Researcher: The target is a DUF2623 family protein from Vibrio, possibly one domain of it.
Target sequence: MDDAQFELGKKDGYSAGTLVSGLAMSEKPQSYAVGYIAGYASYVASMEHGIKRAAYESGKLAFRYRVPRDIIKAIVLDDILKTTDNATYEWFENGVEAELEDFDKD
Starting binder, a nanobody: QVQLQESGGGLVQPGGSLRLSCAASGLISSINIMSWYRQAPGKERELVATTTSIRGSTQYADSVKGRFTISRDNAKNTVSLQMNSLKPEDTAVYYCNLDAKIGYSFPEYWGQGTQVTVSS

This is the structural model for those sequences.
């Protein structure tokens, strides 16, 4: 993990007004993309219904940015959200599948 | 307002089978998780089986794997639990759970429960 790229991504993801496209993110190191998802998830988690919403959105972005699900589960669900709730992990997977379905309709 | 109604509980001998059903009424999001939980007297409520609306994936508690099967009918917003090879330790009140996504809200709904008793 490139810590500098992760922290830059996290700062950018936390303050994102409009989420970066999958194409634009493909030009970034994976560490940046992981950080970006982590930062965005941290922001969303601070909002109402935030834990489940952050898990759902993290799943969508894991697919969109082609980041391995296990990496995002460990960093976002386990470390940032600190979830032990089965429903939260299932919302992550729902996010992945929802984004996959949107992609397939193209 | 979403409401959940369980049915199919009852008294059965060890080794027997029961099929539980849970019907959801009201406005139900297309993205949801439906689950069965159970609570035996003096114990905490535990997850038995879960299924998702999008991918249809299922998960089971270790104690029921191979014996119970969860299935869903998205057209009717109904989830069922086929319980085979029932044991006395399966005796509990079984609850239907709907974990939904409505816009940015993730509301959770519970049924009233249905009693399953496995006894000689």
């Amino acid at each position: 993990m490139d810590d500098a790229q992760f922290e830059l991504g996290k700062k950018d993801g936390y303050s994102a007004g409009t989420l970066v496209s999958g194409l634009a993110m493909s030009e970034k190191p994976q560490s940046y993309a992981v950080g970006y998802i982590a930062g965005y998830a941290s922001y969303v988690a601070s909002m109402e219904h935030g834990i489940k919403r952050a898990a759902y959105e993290s799943g969508k972005l894991a697919f969109r940015y082609r980041v391995p699900r296990d990496i995002i589960k460990a960093i976002v669900l386990d470390d940032i959200l600190k979830t032990t709730d089965n429903a939260t992990y299932e919302w992550f997977e729902n996010g992945v599948e929802a984004e996959l379905e949107d992609f397939d309709k193209d | 307002q979403v409401q959940l109604q369980e049915s199919g509980g009852g008294l059965v001998q060890p080794g027997g089978s029961l099929r539980l059903s849970c019907a959801a009424s009201g406005l139900i999001s297309s993205i949801n998780i439906m689950s069965w939980y159970r609570q035996a007297p003096g114990k905490e409520r535990e997850l038995v089986a879960t299924t998702t609306s999008i991918r249809g994936s299922t998960q089971y508690a270790d104690s029921v794997k191979g014996r119970f099967t969860i299935s869903r009918d998205n057209a009717k917003n109904t989830v069922s639990l086929q319980m085979n090879s029932l044991k006395p330790e399966d005796t509990a009140v079984y609850y239907c759970n709907l974990d939904a996504k409505i816009g940015y809200s993730f509301p959770e709904y519970w049924g009233q429960g249905t009693q399953v008793t496995v006894s000689s």
Every structure and every effect discussed here is computed; no binding has been measured. Step 1 makes R55N + D99I + F106E together. Where do these positions sit, and what happens?

Modeller: The triple change is predicted to bind worse than the starting design, so the start remains the reference. Counting each chain from its first residue as shown, position 55 is in the binder's second loop, and 99 and 106 are in its third. Neither the start nor the variant gives a pose that can be trusted, so there are no contacts to explain the result. Nor can the three changes be told apart: arginine loses its charge, aspartate becomes greasy, and phenylalanine becomes acidic, all at once.

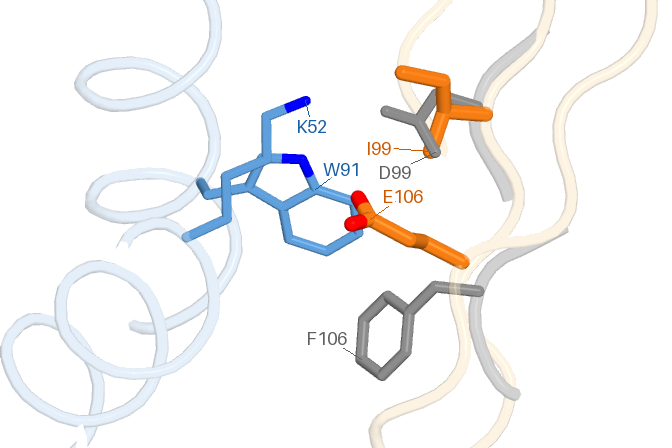
D99I and F106E near target residues Lys52 and Trp91, with the old binder laid onto the new pose: old side chains gray, new ones orange, target residues blue. The close-ups each come from a single predicted structure, whose polar contacts are dashed; the text counts only contacts that most of the models share.

Researcher: Step 2 is Y104D, also in the third loop. What does an acid do there?

Modeller: It comes out ahead in the prediction and becomes the reference. With Tyr104 there is no reliable pose to read. With Asp104 the binder's side chain lies against the target's Arg53 and forms a salt bridge with it. The likely reason is charge: an acid suits a basic partner.

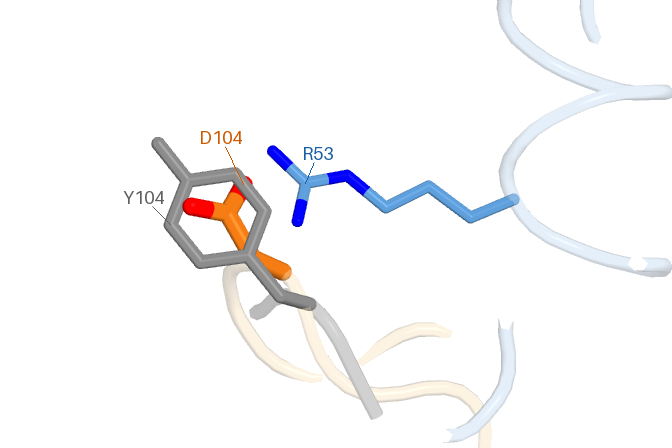
Y104D, with the target's Arg53.

Researcher: Step 3 is T52R, in the second loop. What does Thr52 touch beforehand, and what does arginine reach?

Modeller: T52R is predicted to bind better, and it is carried forward. Thr52 makes only slight contact with the target's Glu90 and Asn94. Arg52 forms salt bridges with Glu90 and Glu97 and rests against Glu93 and Asn94. Nearby, the backbone of the binder's Asn32 gains a hydrogen bond to Asn94, while Ile31 leaves Tyr56. A long, positive side chain plausibly suits a helix face this rich in glutamates.

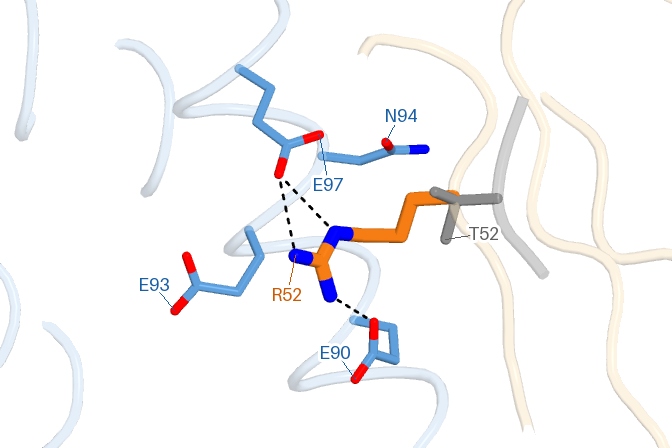
T52R, with target residues Glu90, Glu93, Asn94 and Glu97.

Researcher: Step 4 is T50S, two residues earlier in the same loop. It removes a single methyl group. Does that matter?

Modeller: T50S is expected to be a stronger binder, and it becomes the reference. The contacts don't show why: Thr50 packs against the target's Glu90, whereas Ser50 only grazes it. Perhaps the smaller side chain simply fits better here, but that is a guess.

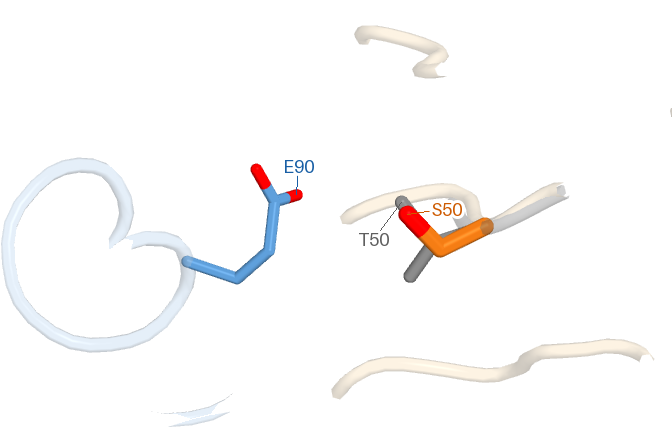
T50S, with the target's Glu90.

Researcher: Step 5 is R52N, which revisits position 52 with a shorter, neutral side chain. How does it compare?

Modeller: It comes out behind in the prediction, so Arg52 stays. Arg52 pairs with Glu90 and Glu97 and also packs along Glu93 and Asn94. Asn52 keeps only hydrogen bonds, to Glu90 and Asn94. Around it, the Asn32 backbone loses its bond to Asn94, and the binder's Ile54 loses contact with Ala98 and Glu101. Losing the positive charge among the target's acids probably accounts for at least part of the drop.

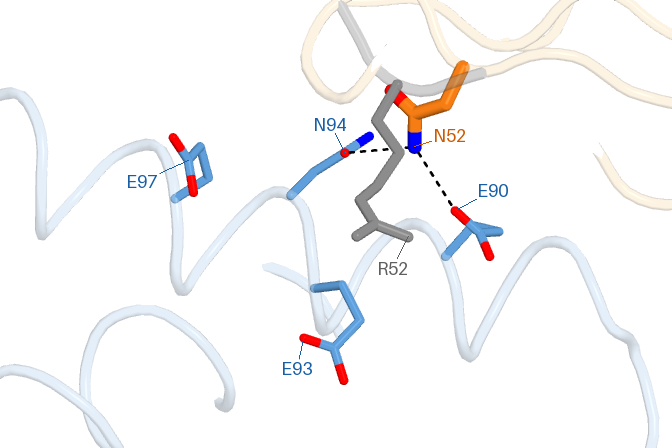
R52N, with target residues Glu90, Glu93, Asn94 and Glu97.

Researcher: Step 6 is R55K, at the end of the second loop. It swaps one positive charge for another. What changes?

Modeller: Very little: the two are predicted to bind about equally well, and the reference keeps Arg55. Both side chains lie against the target's Glu97 and Leu100. Arg55 also has a salt bridge with Glu101, which Lys55 does not form. Since the charge is kept, a near-tie is unsurprising, and that salt bridge seems to count for little by itself.

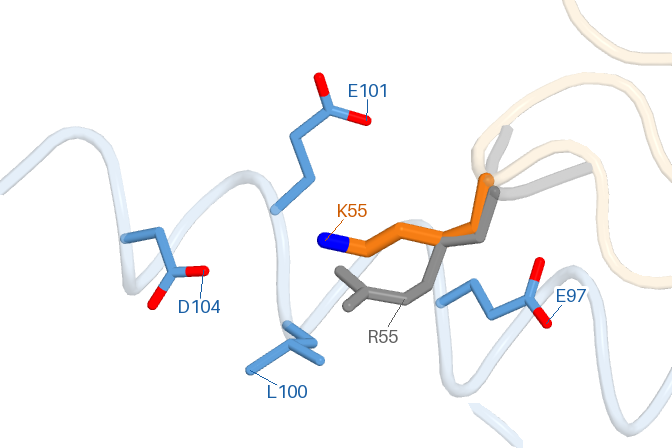
R55K, with target residues Glu97, Leu100, Glu101 and Asp104.

Researcher: Step 7 is S50R. If arginine helps at 52, does it help at 50 too?

Modeller: S50R is predicted to bind worse, and Ser50 stays. Ser50 barely meets Glu90. Arg50 settles against the target's Ala87 instead, without pairing with any acid. Some contacts appear elsewhere, from Ile31 to Asn94 and from Phe106 to His49, but the Asn32 backbone bond to Asn94 and the Arg55 salt bridge with Glu101 both go. The probable trouble is a large, charged side chain set against a small, greasy residue.

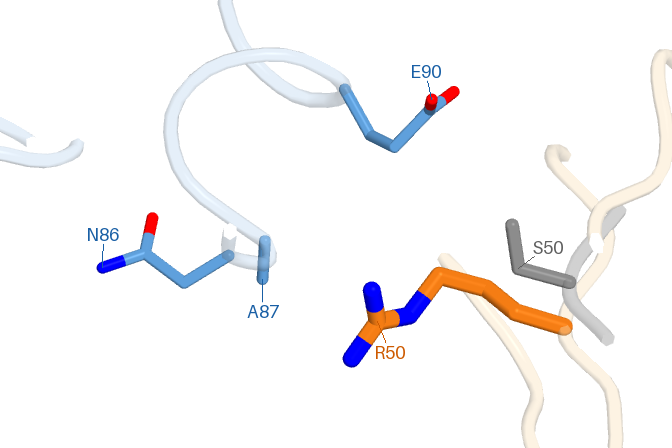
S50R, with target residues Asn86, Ala87 and Glu90.

Researcher: Step 8 is D99Y, in the third loop. What does Asp99 do, and can tyrosine stand in for it?

Modeller: D99Y is expected to be a far weaker binder, so Asp99 is retained. Asp99 forms a salt bridge with the target's Lys52 and a hydrogen bond to Trp91, and it packs against both. Tyr99 still packs on them and adds Ala87, but both polar links are gone. The extra aromatic surface apparently doesn't make up for them.

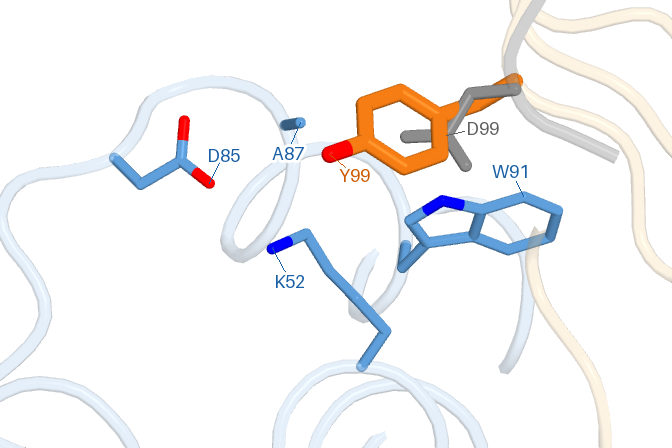
D99Y, with target residues Lys52, Asp85, Ala87 and Trp91.

Researcher: Step 9 is I33M, in the first loop. It trades one greasy side chain for another. Is that neutral?

Modeller: No, it comes out far behind in the prediction, and Ile33 stays. Ile33 packs against the target's Glu90 and Trp91. Met33 keeps Glu90 but exchanges Trp91 for Ala87. The neighbours shift as well: Ile31 leaves Trp91, Asn32 moves onto it and loses its backbone bond to Asn94, and Arg52 lets go of Glu93. Methionine's longer side chain may disturb this close packing.

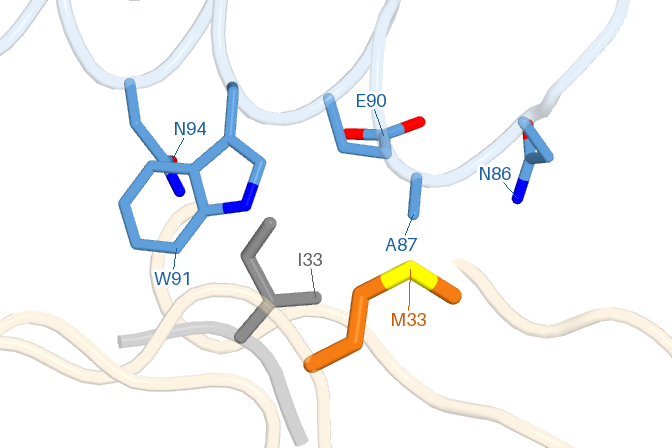
I33M, with target residues Asn86, Ala87, Glu90, Trp91 and Asn94.

Researcher: Step 10 is I33N, a polar side chain at that same position. What does it do?

Modeller: I33N is predicted to bind about as well as the reference, which is left unchanged. Asn33 gives up the packing on Glu90 and Trp91 and gains a hydrogen bond to the target's Asn94. Arg52 also gains a bond to Asn94, while the Asn32 backbone loses its own, as does Ser57 with Glu97. One plausible reading is that new polar contacts offset the lost greasy ones.

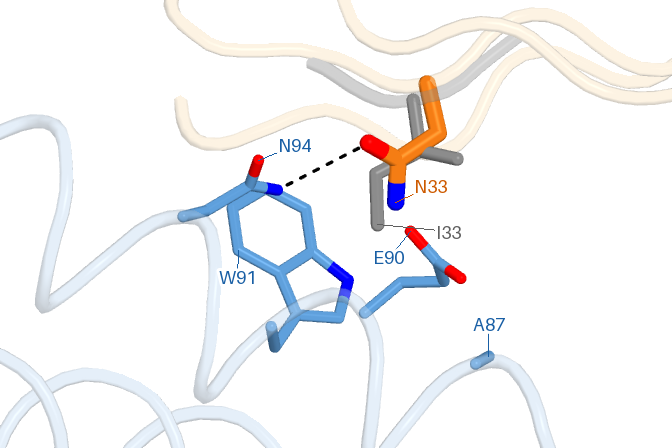
I33N, with target residues Ala87, Glu90, Trp91 and Asn94.

Researcher: Step 11 is D99F, which puts an aromatic at 99 without tyrosine's hydroxyl. How does it fare?

Modeller: D99F is predicted to bind worse, though the drop is smaller than with tyrosine. The reference still has Asp99. Phe99 touches the target's Lys52, Ala87 and Trp91, just as Tyr99 does, and it too lacks the salt bridge to Lys52 and the hydrogen bond to Trp91. The same inference holds: packing alone doesn't replace the polar links. The contacts don't explain why the two aromatics differ.

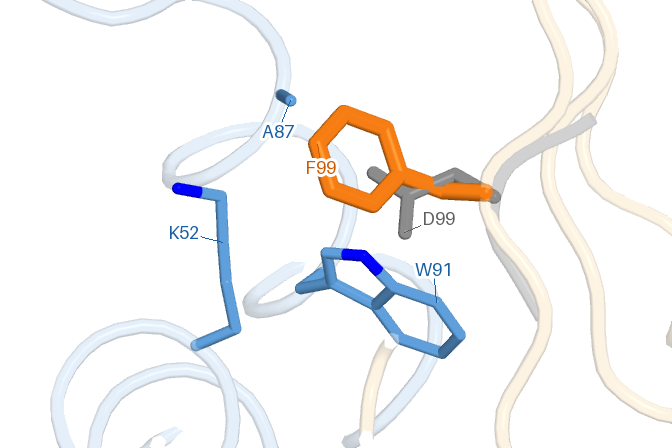
D99F, with target residues Lys52, Ala87 and Trp91.

Researcher: Step 12 is F106E, this time by itself. With Lys52 and Arg53 close by, does an acid find partners?

Modeller: F106E is expected to be a far weaker binder, and Phe106 stays. Phe106 packs against the target's Lys52, Arg53, Tyr56 and Trp91. With Glu106 the prediction no longer settles on a trustworthy pose, so no new pairing can be claimed. It seems that the broad, greasy aromatic surface matters more here than a charge that might suit the two basic residues.

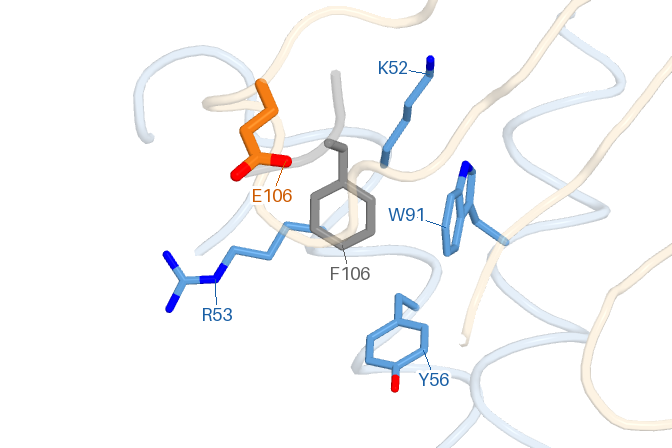
F106E, with target residues Lys52, Arg53, Tyr56 and Trp91, and the variant laid onto the earlier design's pose.

Researcher: Step 13 is I54S, in the second loop. What does a small polar side chain do there?

Modeller: I54S comes out behind in the prediction, leaving Ile54 in the reference. Ile54 packs on the target's Glu97, Ala98 and Glu101. Ser54 keeps the first two and gains hydrogen bonds to Asn94, from its backbone as well as its side chain. Contact with Glu101 is lost, and so is Arg55's salt bridge to that residue. The new bonds evidently don't pay for the greasy surface given up, at least with the rest of the loop as it is.

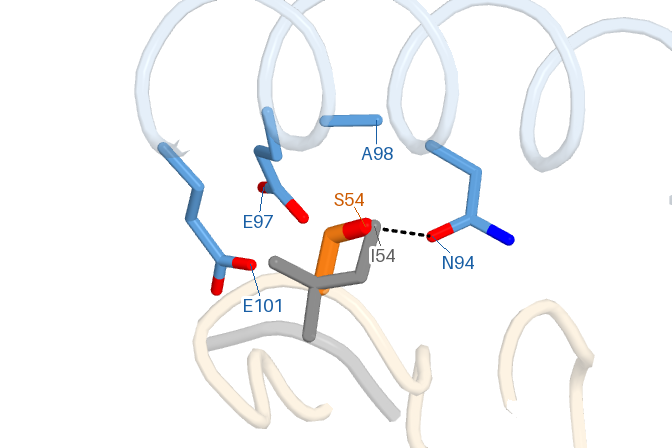
I54S, with target residues Asn94, Glu97, Ala98 and Glu101.

Researcher: Step 14 combines R52N + I54N + D99S. The first of these has been seen alone. What happens to the three together?

Modeller: The combination is predicted to bind better, and it becomes the reference. Asn52 exchanges arginine's salt bridges for hydrogen bonds to the target's Glu90 and Asn94. Asn54 leaves the Glu97, Ala98 and Glu101 patch and bonds to Asn94. Ser99 loses the salt bridge with Lys52 but keeps a hydrogen bond to Trp91. Ser50 now bonds to Asn86, and Ile33 reaches Ala87. There are costs: Arg55 loses Leu100 and Glu101, and the binder's Glu108 sits near the target's Asp85, acid beside acid. R52N alone is predicted to be harmful, so the gain depends on the company it keeps, but nothing isolates which partner matters.

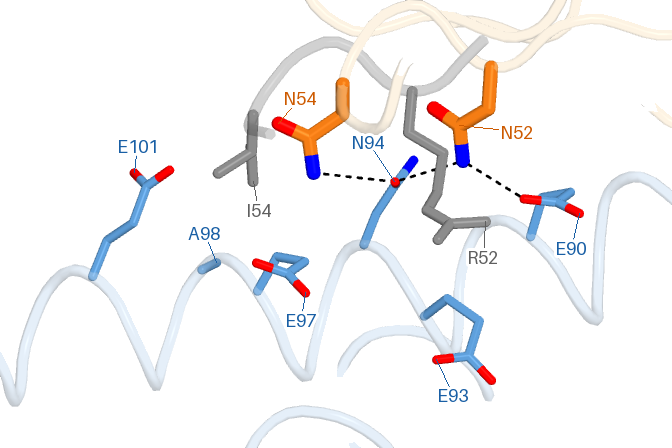
R52N + I54N, with target residues Glu90, Glu93, Asn94, Glu97, Ala98 and Glu101.

Researcher: Step 15 is N52A + S99N + D104S, touching both loops again. What is the result?

Modeller: The trio is predicted to bind far worse, so the reference holds. Ala52 loses the hydrogen bonds to Glu90 and Asn94. Ser104 still touches Arg53 but can't form the salt bridge that Asp104 makes. Asn99, by contrast, keeps the bond to Trp91 and adds one to Lys52. Asn54 also loses its contacts with Asn94, although Arg55 gains a bond there. The lost polar links at 52 and 104 are reasonable suspects, but the changes came together and can't be ranked.

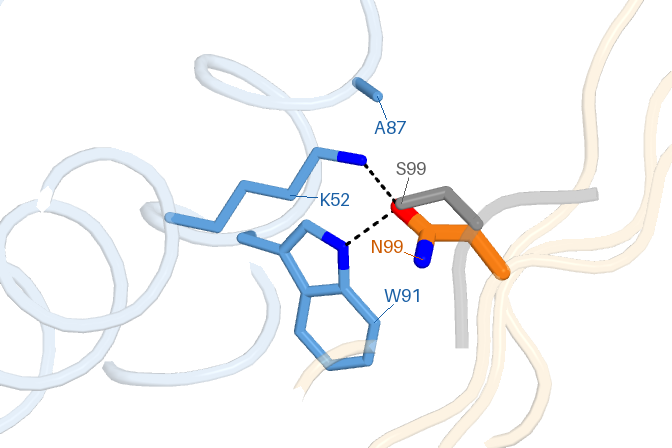
S99N, with target residues Lys52, Ala87 and Trp91.

Researcher: Step 16 is S50T, which restores the starting residue in the new setting. Does the methyl group matter now?

Modeller: S50T is predicted to bind worse, and Ser50 stays. Ser50 has a hydrogen bond to the target's Asn86; Thr50 loses it and only brushes Asn86 and Glu90. This agrees with step 4, and here the contacts offer a reason: the slightly bulkier side chain seems to cost that bond.

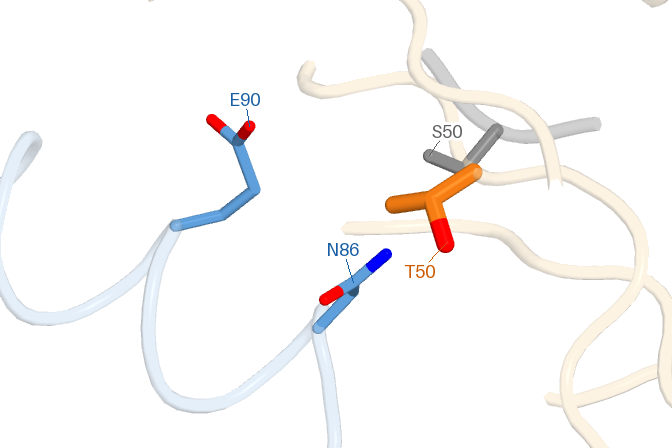
S50T, with target residues Asn86 and Glu90.

Researcher: Step 17 is I31V + I33P + D104S, across the first and third loops. How does it compare?

Modeller: It comes out behind in the prediction, and the reference is unchanged. Val31 loses Ile31's packing on Trp91, though its backbone gains a hydrogen bond to Asn94. Pro33 keeps the contacts of Ile33, with Ala87, Glu90 and Trp91. Ser104 again loses the salt bridge to Arg53, and Asn54 again loses Asn94. The missing charge pair is a likely contributor, but the three changes aren't separated.

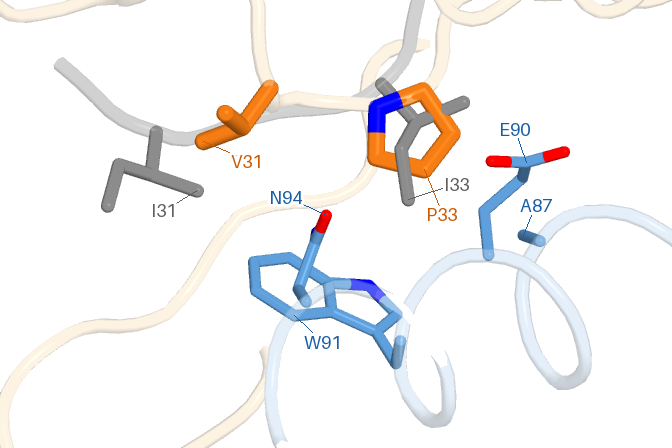
I31V + I33P, with target residues Ala87, Glu90, Trp91 and Asn94.

Researcher: Which design is best overall, then?

Modeller: The one from step 14. Relative to the start it carries T50S, T52N, I54N, D99S and Y104D. It is predicted to bind far better than the start, and its modelled pose is a confident one.
Best design: QVQLQESGGGLVQPGGSLRLSCAASGLISSINIMSWYRQAPGKERELVASTNSNRGSTQYADSVKGRFTISRDNAKNTVSLQMNSLKPEDTAVYYCNLSAKIGDSFPEYWGQGTQVTVSS

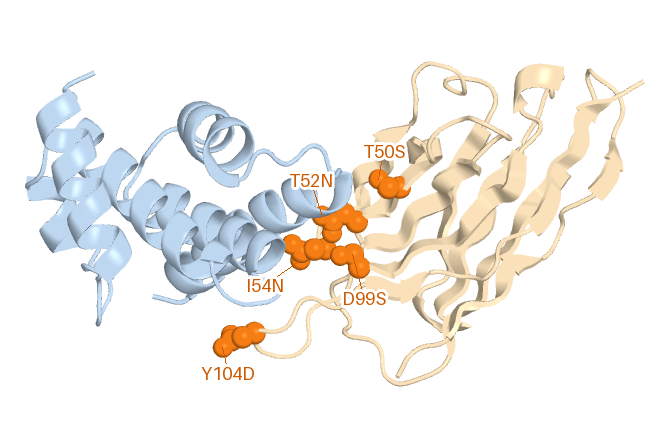
The whole final complex, with the target pale blue, the binder pale orange, and the side chains that differ from the start as orange spheres.

Researcher: What does this target want from a binder?

Modeller: The predictions favor a greasy, aromatic anchor flanked by well-matched polar contacts. Phe106 is the anchor, lying on the target's Lys52, Arg53, Tyr56 and Trp91; an acid there is strongly disfavored. Position 104 favors an acid facing Arg53. Serine did poorly there both times, though always alongside other changes.

Position 50 favors a small serine: threonine is worse in both settings, and arginine is worse too. At 33, isoleucine serves well and asparagine about equally, while methionine is strongly disfavored; proline was only seen in a losing combination. At 99, a small or acidic side chain that can hydrogen-bond to Trp91 looks better than a bulky aromatic. Serine's own share of the gain is unproven, and asparagine was only seen in company.

The glutamate-rich helix face, with Asn94 in its midst, can be met in more than one way. Arginine at 52 is favored alongside Ile54 and Asp99, and asparagine at 52 when Asn54 and Ser99 come with it. So position 52 is best judged together with its neighbours. At 55, a positive charge is a sensible choice, as arginine and lysine come out level; in the final model Arg55 pairs with Glu90. Finally, Glu108 sits close to the target's Asp85. Like charges repel, so that is a possible weak spot, but no step varies it.